Mutating an antibody Fv against steroid delta-isomerase

The target is bacterial steroid delta-isomerase: MPTHDQMVAAVHGYVNAFANNDPAAVAALFAPDATVEDPIGSPQHKGHDAILAFYTESMKTGAKLTLEGPIRTAGDYAAFAFSVSLAFKDTARIDVIDTFRFNEDGKVVEMRAYFGPNNMQGM

The starting Fv, with VH and VL each numbered sequentially: VH: QVQLVQSGAEVKKPGASVKVSCKGSGYINTRLNEHWVRQAPGQRLEWIGEIFLAKGTPRYNQKFKGRVTLTVDISASTAYMELSSLRSEDTAVYYCARDSEETNVASIWGQGTLVTVSS VL: DVVMTQSPLSLPVTPGEPASISCRSSQSLFLIKGFQMLNWYLQKPGQSPQLLIYGASLRASGVPDRFSGSGSGTDFTLKISRVEAEDVGVYYCMQSWDDQSTFGQGTKVEIK

Structure prediction before any mutation:
């Protein structure tokens, strides 16, 4: 069972990787066969290479994440709210909730992101 | 859905300015943008700029920067585009378009305003 | 500047035929969190543009299901499974990825 502190550290690692424009740091949070569904309803990215490619592309916007409130944990899940700002669009904001599910080693095995057009502004 | 009604056609001389209005039929959702797009005769659509309605913050196509000003009057549900130092190449139909809540992209279009620049 | 290139520029069709329009961008239109900042518009003769597809693949309300969008990154396709007479007009792709939105050249669809 992952600890609360391990899960919180992973969430901060995720946020900090965007602050540092470091997609490899994001990919390192994930287990080898992990999945990313971002946003919900889109095709999943499966495995290390696909996840690294996804976050490499995502960071080209200069996106920065700001946590909005505390990180929630229950069992082997973390859920956290955050906003996204974009370097090219200083009026833009995207409000997102992510969930992480962890394995016993504290690696993310499943990531899901919850947002749609009504969670965006100034785009 | 909101409907956008634009001001009428304008005929201008080179060097003049034109201000086109775009009035919405309902309240403004200020988390959205309003766009301006033009189309010269026989040409593609050309994006002029957009304004973030919450703050009146514009973004401009660099081709027009310095000649175009976008503003909004929230209480009147009306946006404006002013284009200065007009030249014959500015002859076009000018459209306003507003994002919809459903899509967060330009979905609601005005009827267009013909601006003719001739000596 | 992100350049949007459409092909073909002219597409004569017979009603009932499928149609396919290609749009290529000079750089990836992938937005963080999985959205593609690519939209498709139809401008019917004498009318304002109308939104067909947003986010590369999402159909706007009221758009018939014969229209579909696909693609990611730099290569995008609009398909009409069976063209109807009311589908004539000029189709434009538009990118809104950066702070300088741009349209493709347009594809004129007309009845043979």
């Amino acid at each position: 069972m992952p600890t609360h502190d391990q899960m919180v550290a992973a969430v901060h690692g995720y946020v900090n990787a965007f602050a540092n424009n470091d997609p490899a740091a994001v990919a390192a949070l994930f287990a080898p066969d992990a999945t990313v569904e971002d946003p919900i309803g889109s095709p999943q990215h499966k495995g290390h290479d696909a996840i690294l490619a996804f976050y490499t592309e995502s960071m080209k916007t200069g996106a920065k994440l700001t946590l909005e409130g505390p990180i929630r944990t229950a069992g082997d899940y973390a859920a956290f709210a955050f906003s996204v700002s974009l370097a090219f669009k200083d009026t833009a904001r995207i409000d997102v909730i992510d969930t992480f599910r962890f394995n016993e080693d504290g690696k993310v095995v499943e990531m899901r992101a919850y947002f749609g057009p009504n969670n965006m502004q100034g785009m | 859905q909101v409907q956008l009604v634009q001001s009428g056609a304008e005929v201008k001389k080179p060097g003049a300015s034109v201000k086109v209005s775009c009035k919405g039929s309902g309240y403004i959702n200020t988390r959205l943008n309003e766009h301006w797009v033009r189309q010269a005769p026989g040409q593609r659509l050309e994006w002029i700029g957009e304004i973030f309605l919450a703050k009146g913050t514009p973004r401009y196509n660099q081709k027009f920067k310095g000649r175009v000003t976008l503003t909004v009057d929230i209480s009147a549900s009306t946006a404006y585009m002013e284009l200065s130092s007009l030249r014959s190449e500015d002859t076009a139909v000018y459209y306003c378009a507003r994002d919809s809540e459903e899509t967060n992209v330009a979905s609601i279009w005005g009827q267009g305003t013909l601006v003719t620049v001739s000596s | 500047d992100v350049v949007m290139t459409q092909s073909p520029l002219s597409l004569p069709v017979t009603p009932g035929e499928p149609a396919s329009i290609s749009c290529r961008s000079s750089q990836s239109l992938f937005l963080i969190k999985g959205f593609q900042m690519l939209n498709w518009y139809l401008q019917k003769p004498g009318q304002s543009p109308q939104l067909l597809i947003y986010g590369a693949s999402l159909r706007a309300s009221g758009v018939p299901d014969r229209f579909s969008g696909s693609g990611s990154g730099t290569d995008f396709t609009l398909k009409i499974s069976r063209v109807e007479a009311e589908d004539v007009g000029v189709y434009y792709c538009m990118q809104s990825w950066d702070d300088q939105s741009t349209f493709g050249q347009g594809t004129k669809v007309e009845i043979k």

All structures and outcomes here are computational predictions, and none has been confirmed by experiment.

What does VH R31N with VL G34R do to the starting design, our first reference? VH R31 lies against target N118 and Q121 and hydrogen-bonds to the backbone of M120 and G122. VL G34 grazes target D38, P39 and F54.

Result: Predicted binding is greatly reduced, and the reference stays. No reliable structure emerges, so the cause is uncertain. Asparagine may lack arginine's reach, or the glycine site may have too little room for arginine.

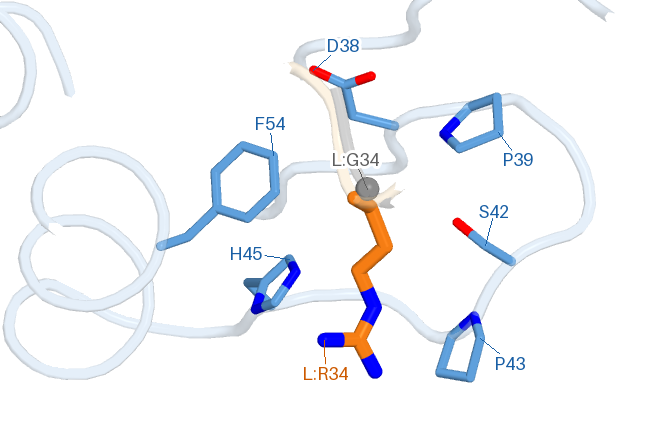
VL G34R near target D38, P39, H45 and F54, with old side chains in gray, new ones in orange and target residues in blue. Only one of the repeated predictions is pictured each time, with dashes for its possible hydrogen bonds; the text follows the consensus of the predictions, so the two can differ.

How does VH R31E/T103F/N104T fare? Besides reversing the charge at VH 31, it replaces VH T103, which brushes target P117, and VH N104, which rests on target P117 and M120 and hydrogen-bonds to their backbone.

Result: The mutations reduce predicted binding and are dropped. The complex is too uncertain to show new contacts. Glutamate cannot donate hydrogen bonds as arginine does, which is one possible cost among three changes.

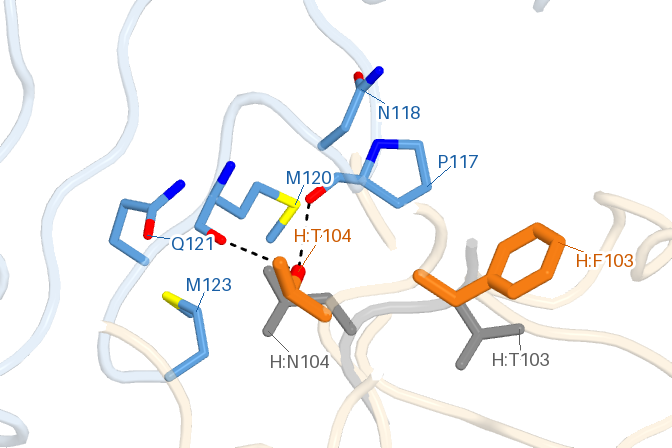
VH T103F/N104T beside target P117, N118 and M120.

What happens with VH D99N alone? This aspartate has no consistent contact with the target.

Result: Predicted binding is essentially unchanged, so the reference stands. The asparagine just reaches target M123, which gains contact with VH N33 and loses it with VL L31. The charge at VH 99 appears to matter little.

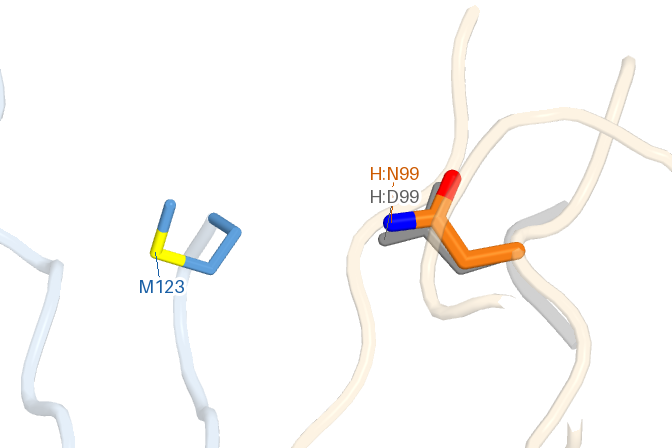
VH D99N and target M123.

What follows from VH R31Y/F52L with VL K33Y? VH R31 holds the target backbone as before, and VH F52 touches target T91 and G122. VL K33 forms salt bridges with target D38 and D98, hydrogen-bonds to Y14 and lies against F115.

Result: Predicted binding is reduced, and the design is set aside. Without a dependable model of the complex, the loss cannot be traced to any one mutation.

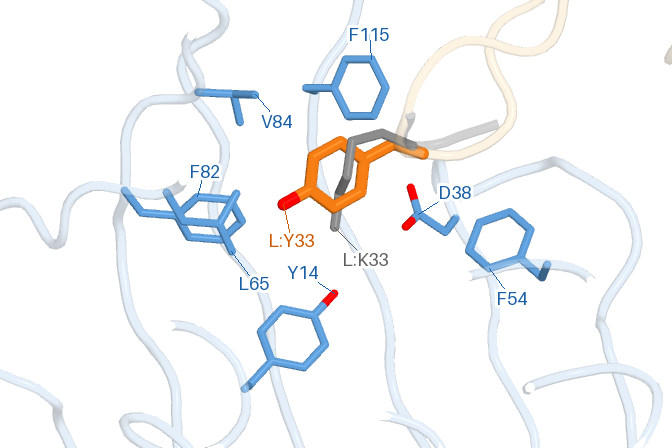
VL K33Y among target Y14, D38, F54 and F115.

How does VH F52Y/E101T with VL K33G compare? VH F52 sits on target T91 and G122, VH E101 skims target P117 and N118, and VL K33 pairs with the two target aspartates.

Result: Predicted binding is improved, and this design becomes the reference. VH Y52 keeps the ring's contacts and adds a hydrogen bond to target Q121, while VH T101 remains peripheral. VL G33 only lightly touches target D38, F54, F115 and their neighbors. The salt bridges are therefore dispensable in this combination, perhaps because burying a charge among aromatic residues costs as much as it returns. The new hydroxyl may also contribute.

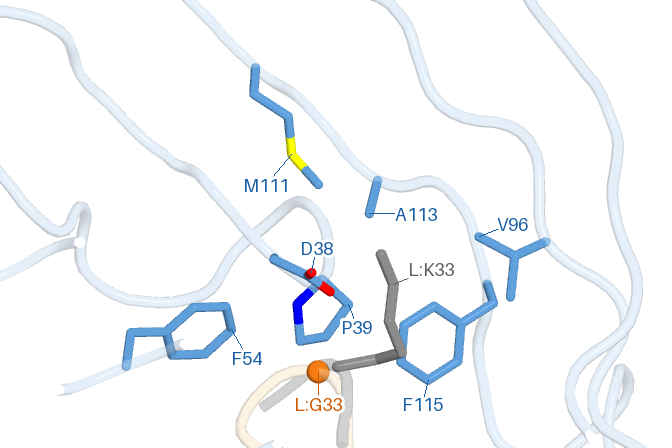
VL K33G near target D38, P39, F54 and F115.

What is the effect of VH R31Q with VL F30E/G34L? VH R31 still bonds to the backbone of target M120 and G122. VL F30 covers target F54, E57 and S58, and VL G34 brushes target D38 and F54.

Result: Predicted binding is sharply reduced, so none of these is kept. The Fv cannot be placed reliably. Plausible causes include repulsion between the new glutamate and target E57, crowding by leucine and loss of the arginine.

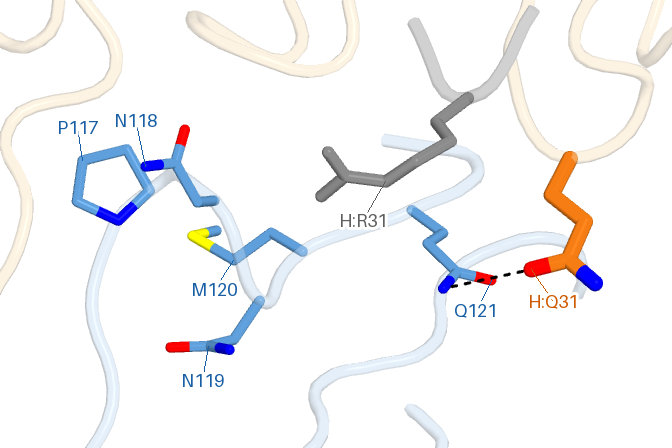
VH R31Q beside target N118, M120 and Q121.

What about VH T57V/N104A with VL G34S? VH T57 touches target T91, VH N104 bonds to the backbone of target P117 and M120, and VL G34 lies loosely by target D38 and F54.

Result: This design improves predicted binding and is the new reference. VL S34 hydrogen-bonds to target H45 and the backbone of D38. VH A104 gives up the asparagine's hydrogen bonds but nestles against target P117 and M120, while VH V57 grazes T91. Serine probably suits a tight, polar spot better than arginine or leucine, although its contribution is not isolated.

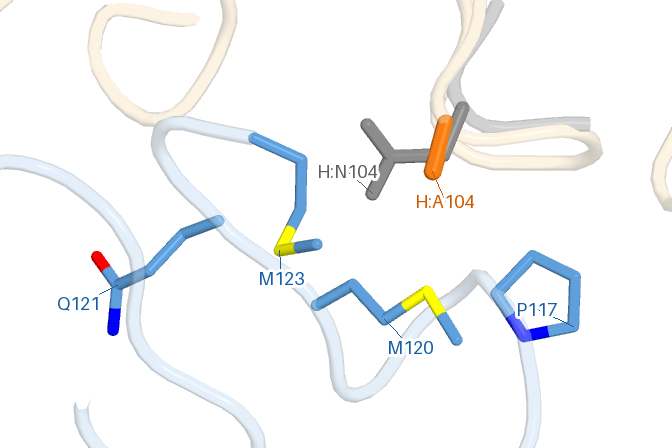
VH N104A beside target P117 and M120.

Where does VL G33Y/M37A/D98Q lead? All three old residues make only light contact: VL G33 with target D38, F54, S58 and F115, VL M37 with target M123, and VL D98 with target F88 and K89.

Result: Predicted binding is greatly reduced, and the reference holds. VL Y33 fills a pocket lined by target D38, F54, F82, V84 and F115, and VL Q98 engages target F88 and K89. VL A37 loses touch with the target, and VL S96 loses its bond to K89. The added contacts do not explain the drop. Both designs with VL Y33 lose ground, so the ring may strain the loop or bury target D38 unfavorably.

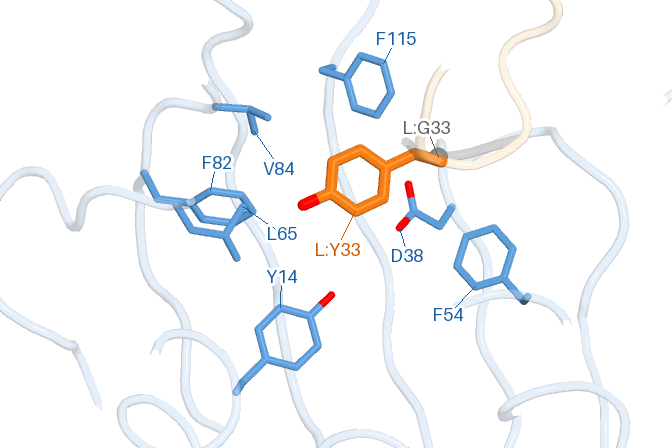
VL G33Y among target D38, F54, F82, V84 and F115.

What does VH R59A with VL S96G change? VH R59 hydrogen-bonds to target T91 and lies against K89, close to its like charge. VL S96 bonds to the same lysine through its backbone.

Result: Predicted binding is about the same, and the mutations are not carried forward. VH A59 makes no lasting contact and VL G96 only faint ones, but VH E50 gains a salt bridge to target K89. Better electrostatics may offset the lost hydrogen bonds.

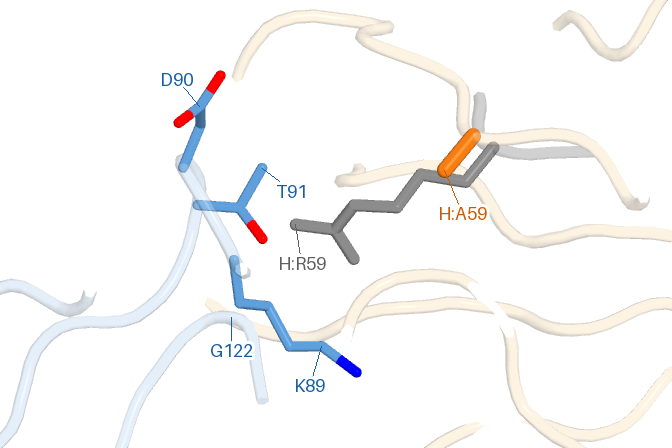
VH R59A near target K89 and T91.

How does the single mutation VL F35P behave? The phenylalanine rests on target F115, P117 and M120.

Result: Proline alone strongly reduces predicted binding and is discarded. No trustworthy complex is modelled. Proline probably leaves this hydrophobic patch poorly covered, and it may also distort the backbone next to VL S34.

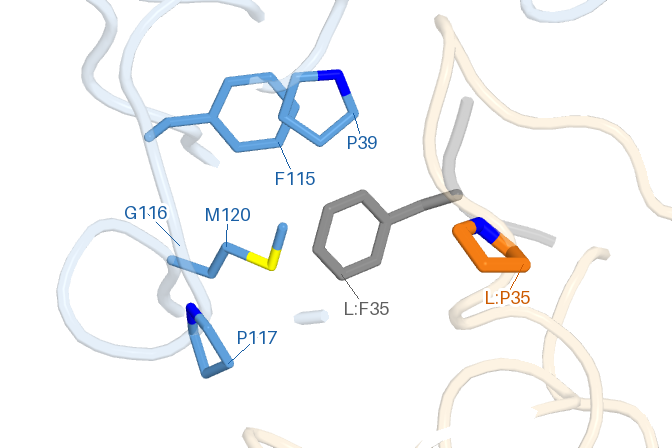
VL F35P beside target F115, P117 and M120.

And VL L31I/F35E? VL L31 contacts target L86 and M123, while VL F35 covers the same patch as before.

Result: Predicted binding is reduced, leaving the reference in place. VL I31 touches target T61 instead, and VL E35 retains only M120. A carboxylate is likely a poor substitute for a ring on this nonpolar surface, though the isoleucine may share the blame.

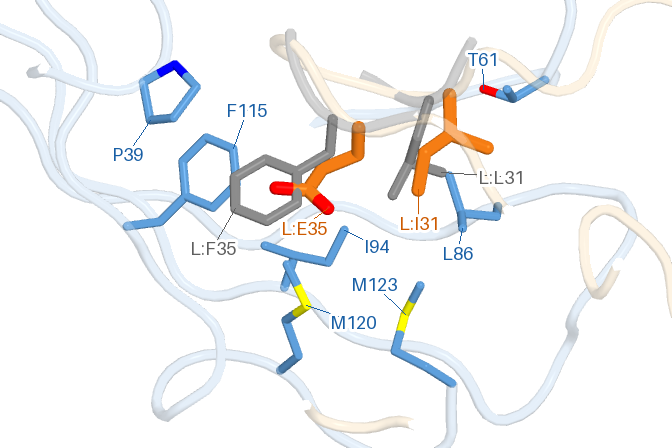
VL L31I/F35E with target T61, L86, F115, M120 and M123.

What comes of VL W97L/D99L? VL W97 leans on target F88, and VL D99 just reaches target F88 and K89.

Result: The pair improves predicted binding and joins the reference. VL L97 still touches target F88 and adds a backbone hydrogen bond to K89, while VL L99 lies against both. Elsewhere, VL L31 gains contact with target I94 and M120, and VL F30 loses F54 and S58. Leucine plausibly suits the target's phenyl ring and the lysine's hydrocarbon stem better than aspartate does, but either mutation could drive the gain.

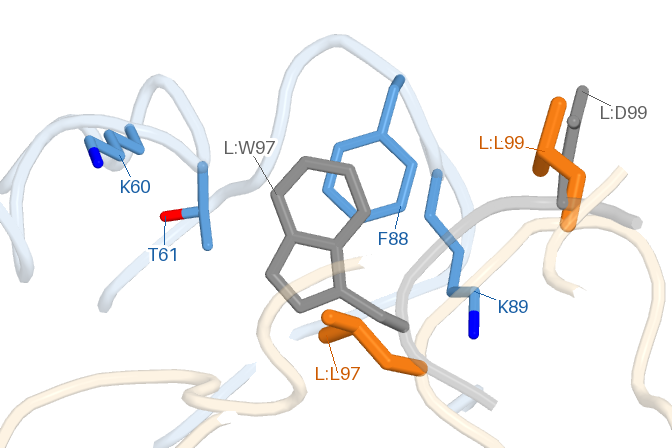
VL W97L/D99L beside target F88 and K89.

What does VL F35Y do? It adds a hydroxyl to the ring that sits on target F115, P117 and M120.

Result: Predicted binding is improved, and the tyrosine is kept. It touches the same residues, so the contacts do not explain the gain. Taken with proline and glutamate, the result suggests that this position favors an aromatic ring.

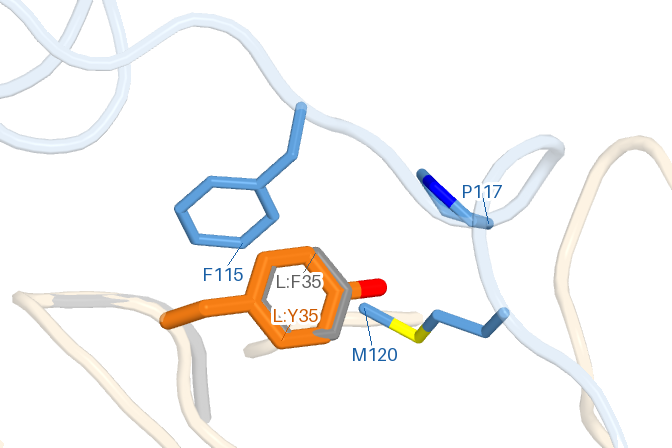
VL F35Y with target F115, P117 and M120.

How does VH E102L with VL F30L/I32M turn out? VH E102 skims target P117, VL F30 rests on target E57, and VL I32 fits against target V84, I94 and F115.

Result: Predicted binding is greatly reduced, and the reference is retained. VL M32 keeps target I94 but trades V84 and F115 for S58, T61 and L86. Both new leucines make only marginal contact, and VH T101 loses a backbone hydrogen bond to target N118. Flexible methionine may anchor the loop less well than branched isoleucine, though losing the ring at VL 30 could matter as much.

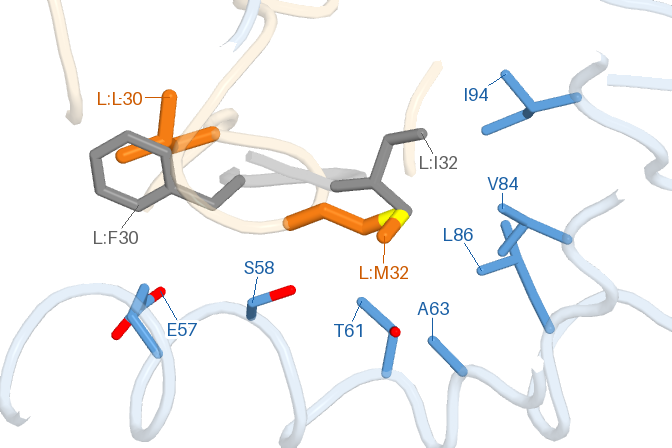
VL F30L/I32M near target E57, S58, T61, V84, L86 and I94.

The best design overall carries VH F52Y/T57V/E101T/N104A and VL K33G/G34S/F35Y/W97L/D99L, and its predicted binding is greatly improved over the start. Its sequence is: VH: QVQLVQSGAEVKKPGASVKVSCKGSGYINTRLNEHWVRQAPGQRLEWIGEIYLAKGVPRYNQKFKGRVTLTVDISASTAYMELSSLRSEDTAVYYCARDSTETAVASIWGQGTLVTVSS VL: DVVMTQSPLSLPVTPGEPASISCRSSQSLFLIGSYQMLNWYLQKPGQSPQLLIYGASLRASGVPDRFSGSGSGTDFTLKISRVEAEDVGVYYCMQSLDLQSTFGQGTKVEIK

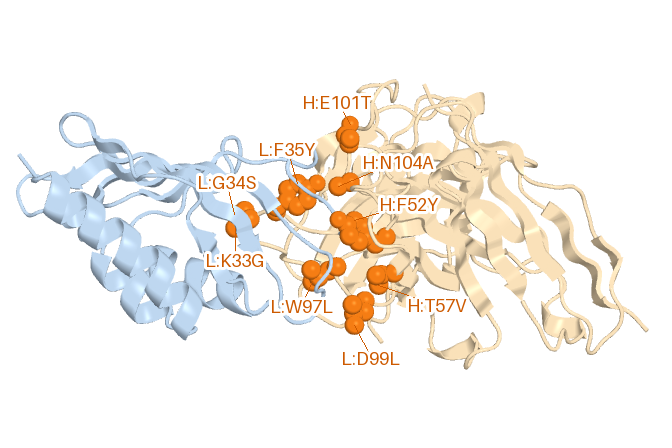
The whole final complex, with the target in pale blue, the binder in pale orange and side chains that differ from the start as orange spheres.

For this target, the predictions favor a first VL binding loop that combines hydrophobic anchors with small residues. VL L31 meets target M120 and M123, and VL I32 meets V84, I94 and F115. Glycine at VL 33 leads into serine at VL 34, which hydrogen-bonds to target D38 and H45. The clearest preference, supported by single mutations, is for an aromatic ring at VL 35 over target F115, P117 and M120, with tyrosine the best of those tried.

Around that loop, the predictions favor leucines at VL 97 and 99 by target F88 and K89, tyrosine at VH 52 on target T91 and G122, and alanine at VH 104 on target P117 and M120. They also support keeping VH R31 by target Q121 and G122, and VL F30 on target E57, since every design replacing either fares worse. These preferences come from combined mutations and are less certain. The predictions argue against proline or glutamate at VL 35 and, more tentatively, against bulky side chains at VL 33 and 34, even one that adds contacts.